Swapping side chains on a minibinder for a TraR/DksA zinc finger protein

Our target is a TraR/DksA C4-type zinc finger protein from Thaumasiovibrio: MKIIAARQDALVERIEGEFAHKRQQLEHQLVRECEGTLSPKQFADTEELILLGQHSLNSHTRELALRVERLDAAMCARRIGMYGLCADCEETIPLYDLEIDPAEPRCFECRCKHLHNEMQW

Our starting minibinder is: SKELRRKVLEAIRKLRKEYEKNGKISAEVLFELLVEFVQEAFGLSKEEAEKYVEPFLKGIEVSEFNYQAALFLLYLIAKDVAEEMKKKKRS

Here is the predicted structure of the unmutated complex.
């Protein structure tokens, strides 16, 4: 329990660090895409930055928005006591997968199902 | 709210279509689209919606908008009007 909690804290610290960085990058991209029409001091909250970025015409900005959304979801999962559980089936996500990407939302089986469904359409 | 979010997404689709057609969005077209959005999303008359939208466009003094700037204005107006509607419900 204490070992698992300390490891969770370290993984969540990585999430929070990347989130702050990627959110700032996303905001910078969105301000730049407005080409100086709007003041750079007009800051959106995270949910609205994600919405604006997901609808950007720039693929890099859309990728940033998706990454910010994934990191935010992991932080929300931590706040409700669900961090490290698969978003689809609630089984434990292997620590190995969380070491690779601490914001990983799915266990291996559900990741495979998700990729398979995307490829069939 | 989920209904507001749905209306915002619909307005985004209209903005994107306008931009794809012309490569830009004129200030006149953007104004009309934002007024329509406010009317539909908040159940306001045209005149009331114009009063909410006009200040956001008046200070910019640009005849044409790119897609991302128009999207940003849509967000700002949606947020501002939503806050004003919450204040009215409390009174």
């Amino acid at each position: 329990m204490k070992i698992i909690a300390a490891r969770q804290d370290a993984l969540v610290e990585r999430i929070e660090g990347e989130f702050a960085h990627k959110r700032q990058q996303l905001e910078h991209q969105l301000v730049r895409e407005c080409e100086g029409t709007l003041s750079p001091k007009q800051f959106a909250d995270t949910e609205e930055l994600i919405l604006l970025g997901q609808h950007s015409l720039n693929s890099h900005t859309r990728e940033l928005a998706l990454r910010v959304e994934r990191l935010d979801a992991a932080m929300c999962a931590r706040r409700i006591g669900m961090y490290g559980l698969c978003a689809d089936c609630e089984e434990t996500i292997p620590l190995y997968d969380l070491e690779i990407d601490p914001a990983e939302p799915r266990c291996f089986e559900c990741r495979c199902k998700h990729l398979h469904n995307e490829m069939q359409w | 709210s989920k209904e507001l979010r749905r209306k915002v997404l619909e307005a985004i689709r209209k903005l994107r279509k306008e931009y794809e057609k012309n490569g830009k969005i004129s200030a006149e077209v953007l104004f009309e689209l934002l007024v329509e959005f406010v009317q539909e999303a908040f159940g306001l008359s045209k005149e009331e919606a114009e009063k909410y939208v006009e200040p956001f466009l008046k200070g910019i003094e640009v005849s044409e908008f790119n897609y991302q700037a128009a999207l940003f204005l849509l967000y700002l107006i949606a947020k501002d009007v939503a806050e004003e509607m919450k204040k009215k419900k409390r009174s």

Every structure and binding outcome here is computed, and none is measured.

Consider R5V+I12V, in the binder's first helix. R5 has no lasting contact with the target, while I12 rests against target H55. Relative to the starting design, our reference until something beats it, predicted affinity is lowered. The candidate cannot be placed reliably on the target. Valine may be too short to cover the histidine, though either swap could be responsible.

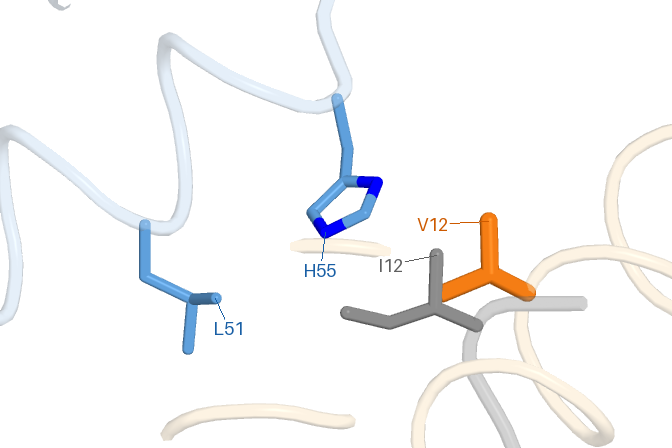
I12V near target L51 and H55, with the old side chain gray, the new one orange and target residues blue. The close-ups each come from a single predicted structure, whose polar contacts are dashed; the discussion ignores those that don't recur across predictions.

Next is Y67T+Q68L, in the fourth helix. Y67 hydrogen-bonds to the backbone of target H55 and leans on target L57, while Q68 meets target L30, E33 and C34. With these swaps installed, we expect a far inferior binder. No dependable pose emerges. Threonine probably cannot match the tyrosine's reach, and branched leucine may fit poorly next door.

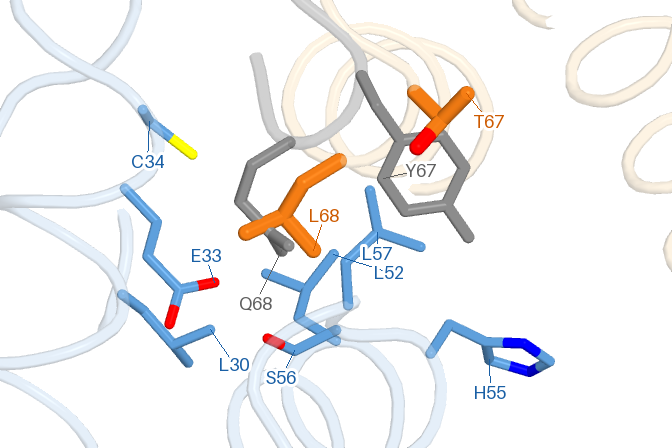
Y67T+Q68L with target L30, E33, C34, H55 and L57.

Now take L9Q+L71I+L73M. L9 grazes target H55, L71 lies against target L52 and H55, and L73 has no regular partner. Against the reference, this candidate is predicted to lose on binding. Q9 still grazes the histidine and M73 brushes target L38, but I71 keeps only target L52. Moving the side chain's branch toward the backbone may cost useful packing on the histidine.

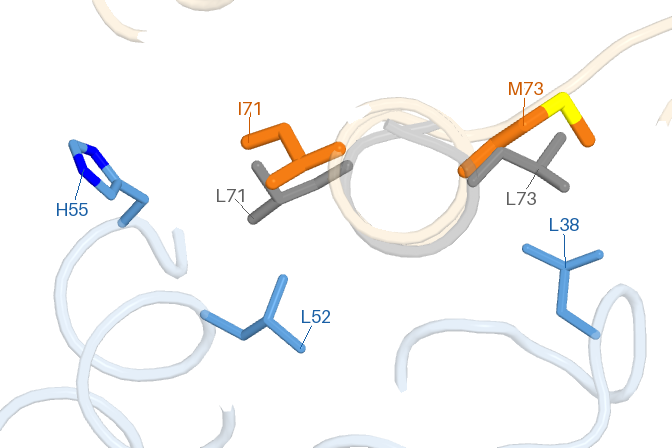
L71I+L73M with target L38, L52 and H55.

In F65Y+Q68Y, we change a loop phenylalanine that sits on target T37, and the glutamine beside target L30, E33 and C34. The modelled effect on binding is strongly negative. There is no trustworthy pose to inspect. A ring at 68 could crowd the target helix, although the added hydroxyl at 65 might also hurt.

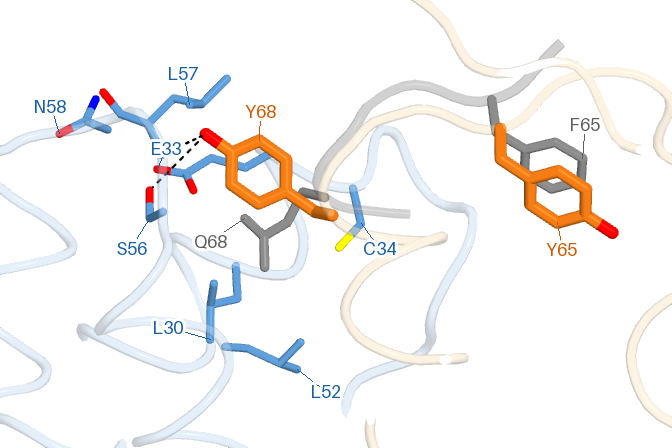
F65Y+Q68Y with target residues including L30, E33 and C34.

R5Y+I12F returns us to the first helix, where R5 lacks a steady partner and I12 touches target H55. For this pair we compute much weaker binding. The binder's placement is uncertain, but with both smaller and larger residues at 12 in losing candidates, isoleucine may be a close fit. Position 5 changes both times, however.

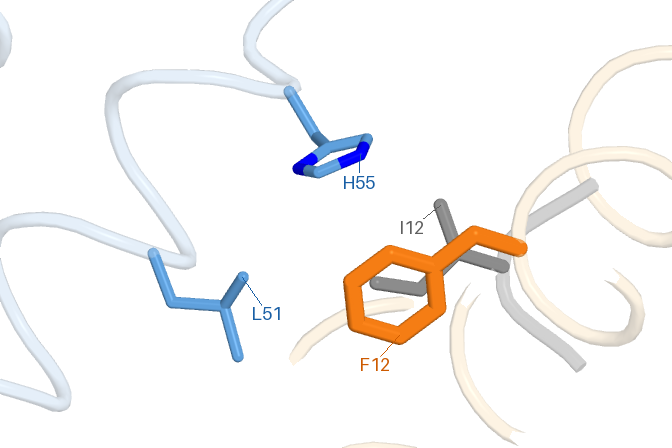
I12F beside target L51 and H55.

Consider I60Y+F65T+Y75K. I60, in the third helix, skims target T37, F65 rests on that same threonine, and Y75, in the fourth helix, covers target E48 and L52. Predicted affinity falls below the reference, and no clear pose emerges. Trading two aromatic rings for polar side chains plausibly sacrifices packing, even with a glutamate nearby for the lysine.

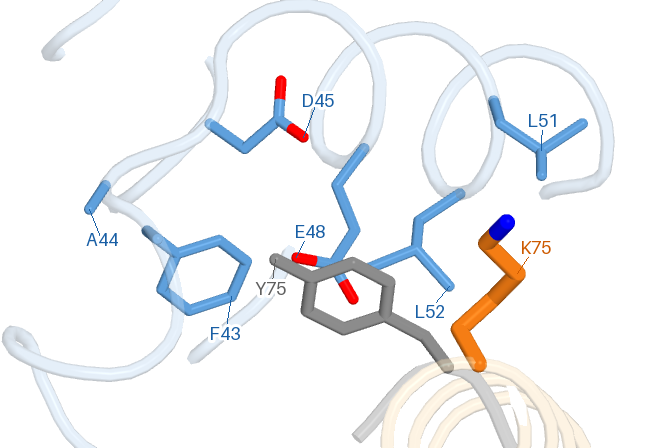
Y75K with target F43, E48, L51 and L52.

Our next candidate is R16I+I60M+K79S. R16 lies against target L57, while I60 and K79 make only glancing contact with target T37 and E48, respectively. With these installed, we expect a roughly equivalent binder, and the reference stays. M60 settles onto the threonine, while I16 and S79 make no lasting contact. Perhaps the gain offsets the losses, or perhaps none matters much.

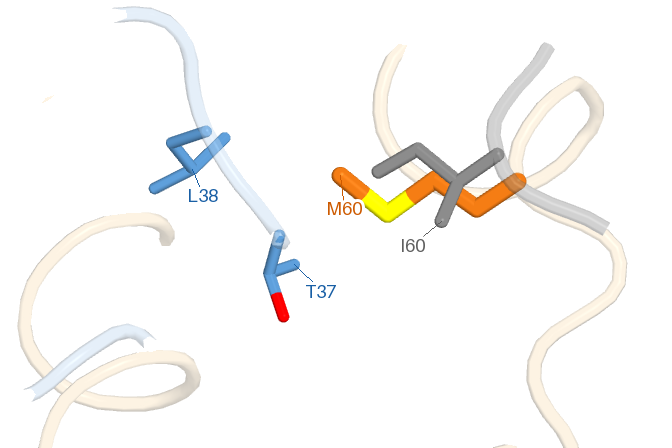
I60M beside target T37 and L38.

In V8I+Y67T+L73V, only Y67 starts with steady contacts, its hydrogen bond to the target H55 backbone and its packing on target L57. Against the reference, the prediction is a heavy loss, with no reliable placement. Y67T has now fared badly in different company, which suggests that the tyrosine is an anchor without isolating its contribution.

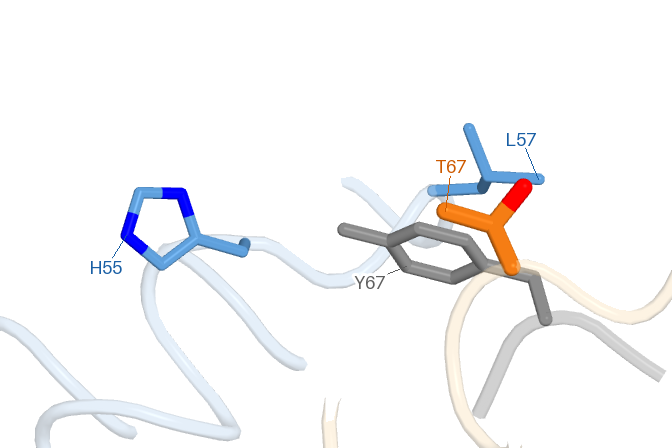
Y67T beside target H55 and L57.

L9T+I12T changes two neighbours of target H55, which L9 touches lightly and I12 more fully. The predicted effect on binding is negative. The pose is unresolved, but small, polar threonines probably cover the histidine ring less well, and they also tend to support a helix poorly.

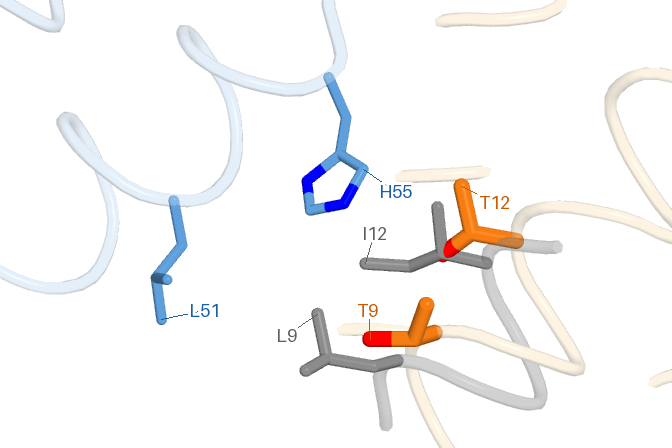
L9T+I12T near target L51 and H55.

Then comes L71E+Y75F+K79V, along the fourth helix. L71 contacts target L52 and H55, Y75 contacts target E48 and L52, and K79 just reaches that glutamate. Computed binding is much weaker, and the candidate finds no convincing pose. One suspect is the charge at 71, which would be costly to bury against a leucine.

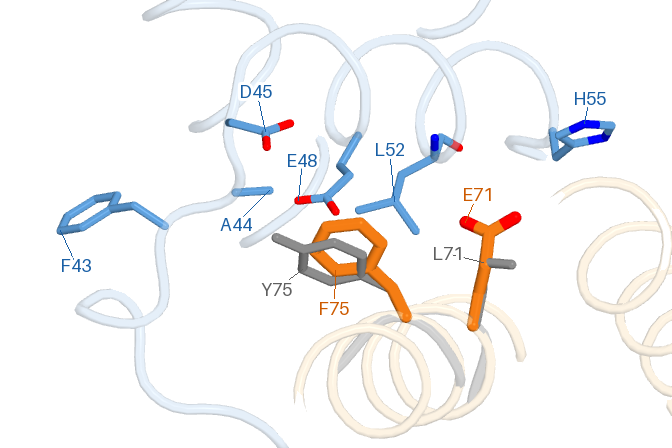
L71E+Y75F laid onto the reference pose, with target E48, L52 and H55.

Consider G59E+A69K. G59 has no steady target contact, and A69 nestles against target C34 and T37. Relative to the reference, predicted affinity is lowered. E59 finds no partner, K69 keeps only the threonine, and binder F65 loses its hold on that residue. A long lysine in an alanine's space may push the neighbouring loop aside.

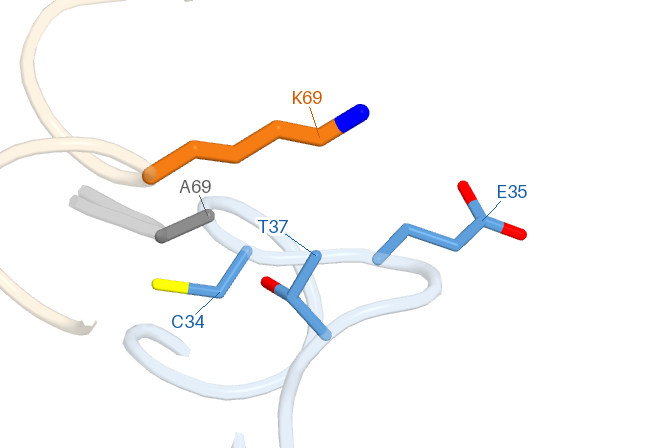
A69K with target C34, E35 and T37.

Now take Y75V+K79R. Y75 lies across target E48 and L52, and K79 brushes the same glutamate. With these installed, we expect a superior binder, and it becomes the reference. V75 keeps both partners and adds target F43, which binder L76 now meets too. R79 forms a salt bridge with target E48. Compact valine may let the helix sit closer while arginine reaches the acid, but we cannot divide the credit.

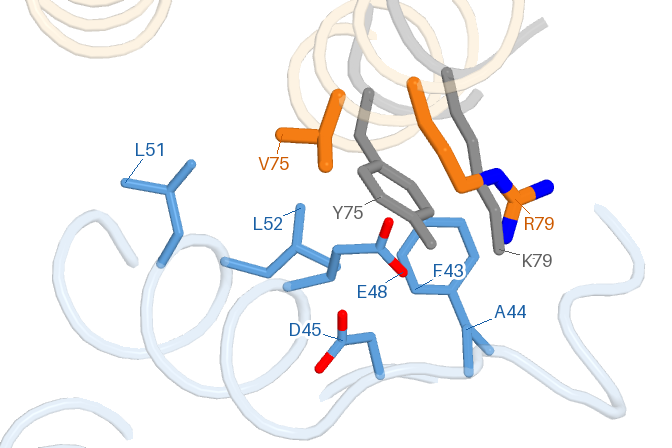
Y75V+K79R with target F43, D45, E48 and L52.

On that background we try I60L+Q68A+L76K. I60 skims target T37 and L38, Q68 touches target E33 and C34, and L76 rests on target F43. Against the reference, this candidate is predicted to win, so these swaps are carried forward too.

L60 now packs against target L38, A68 keeps the glutamine's partners, and K76 only grazes target E48. Binder N66 gains hydrogen bonds to the target E35 backbone and to target T37. In exchange, binder F72 leaves target L38 and L52, and V75 leaves target F43. A smaller residue at 68 may let the loop approach and form those bonds, though no candidate tests it alone.

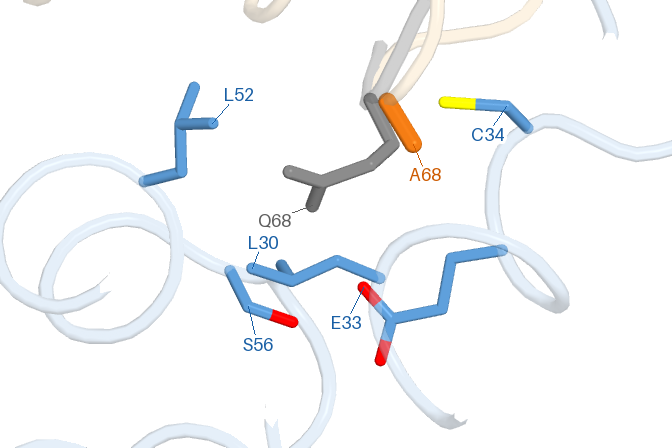
Q68A with target residues including L30, E33 and C34.

Next is E64L+Y67M+R79E. E64 brushes target T37, and Y67 still engages target H55 and L57. In this reference, R79 lies along target A44 and E48 and makes its salt bridge with target D45. The modelled effect on binding is strongly negative, with no settled pose. Glutamate at 79 probably repels the acidic patch, and methionine cannot supply the tyrosine's hydrogen bond.

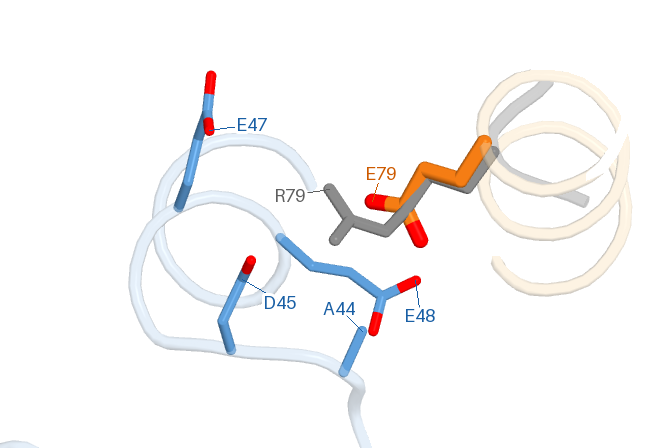
R79E laid onto the reference pose, with target A44, D45, E47 and E48.

In F65Y+A68L, the old residues touch target T37, from 65, and target E33 and C34, from 68. For this pair we compute much weaker binding. Those contacts survive, L68 adds target L30, and binder F72 regains target L38 and L52. Yet binder N66 loses its hydrogen bonds to target E35 and T37. Leucine may prop the loop away, at a cost the extra packing cannot repay. Still, F65Y accompanies both this swap and Q68Y, so it may share the blame.

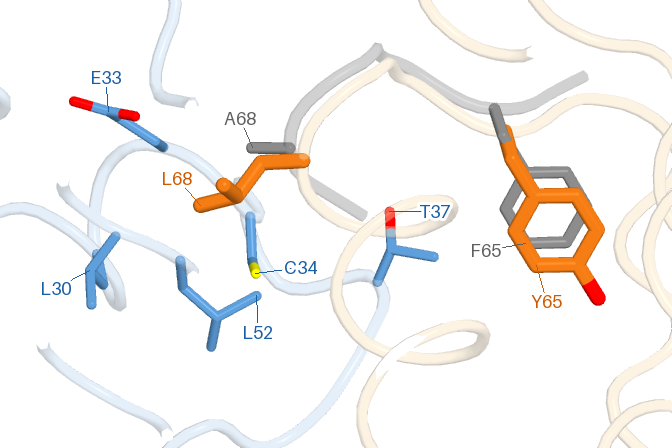
F65Y+A68L with target L30, E33, C34 and T37.

Consider K46R+F65L+F72V. K46 has no regular partner, F65 sits on target T37, and F72 meets target P40 and F43. Relative to the reference, predicted affinity is lowered. V72 touches target L38, F43 and L52, but neither R46 nor L65 holds a contact. Binder L60 leaves target L38, and N66 loses part of its hydrogen bonding to target E35 and T37. The two rings may help hold the binder in register with this target loop.

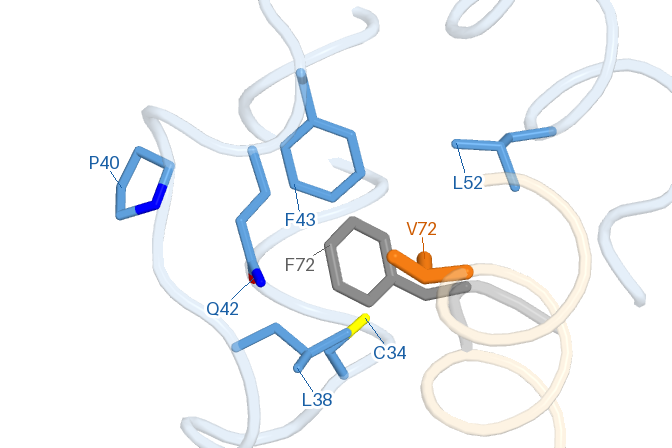
F72V with target L38, P40, F43 and L52.

The best design overall carries I60L+Q68A+Y75V+L76K+K79R and is predicted to bind far better than the start, with a confidently modelled interface. Its sequence is: SKELRRKVLEAIRKLRKEYEKNGKISAEVLFELLVEFVQEAFGLSKEEAEKYVEPFLKGLEVSEFNYAAALFLLVKIARDVAEEMKKKKRS

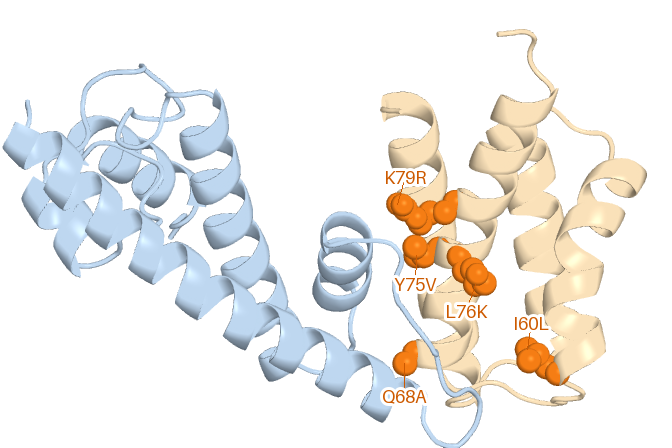
The whole final complex, with the target pale blue, the binder pale orange and side chains that differ from the start as orange spheres.

So what does this target want? The predictions favor an interface carried by the binder's fourth helix and the loop before it. In that loop, they favor F65 on target T37, and N66 hydrogen-bonding to that threonine and the target backbone from E33 to E35. Next come tyrosine at 67, for target H55 and L57, and small alanines at 68 and 69.

Further along, they favor nonpolar packing, with L71 on target L52 and H55, F72 on target P40 and F43, and compact V75 on target E48, L51 and L52. Arginine at 79 suits the acidic patch of target D45 and E48. From the flanks, binder I12, Y19 and L60 cover target H55, L57 and L38, respectively.

Because the swaps come in groups, each preference is an inference. With that caution, the predictions argue against bulk at 68 or 69, negative charge at 71 or 79, replacing I12, F65 or Y67, and adding packing at the expense of the loop's hydrogen bonds.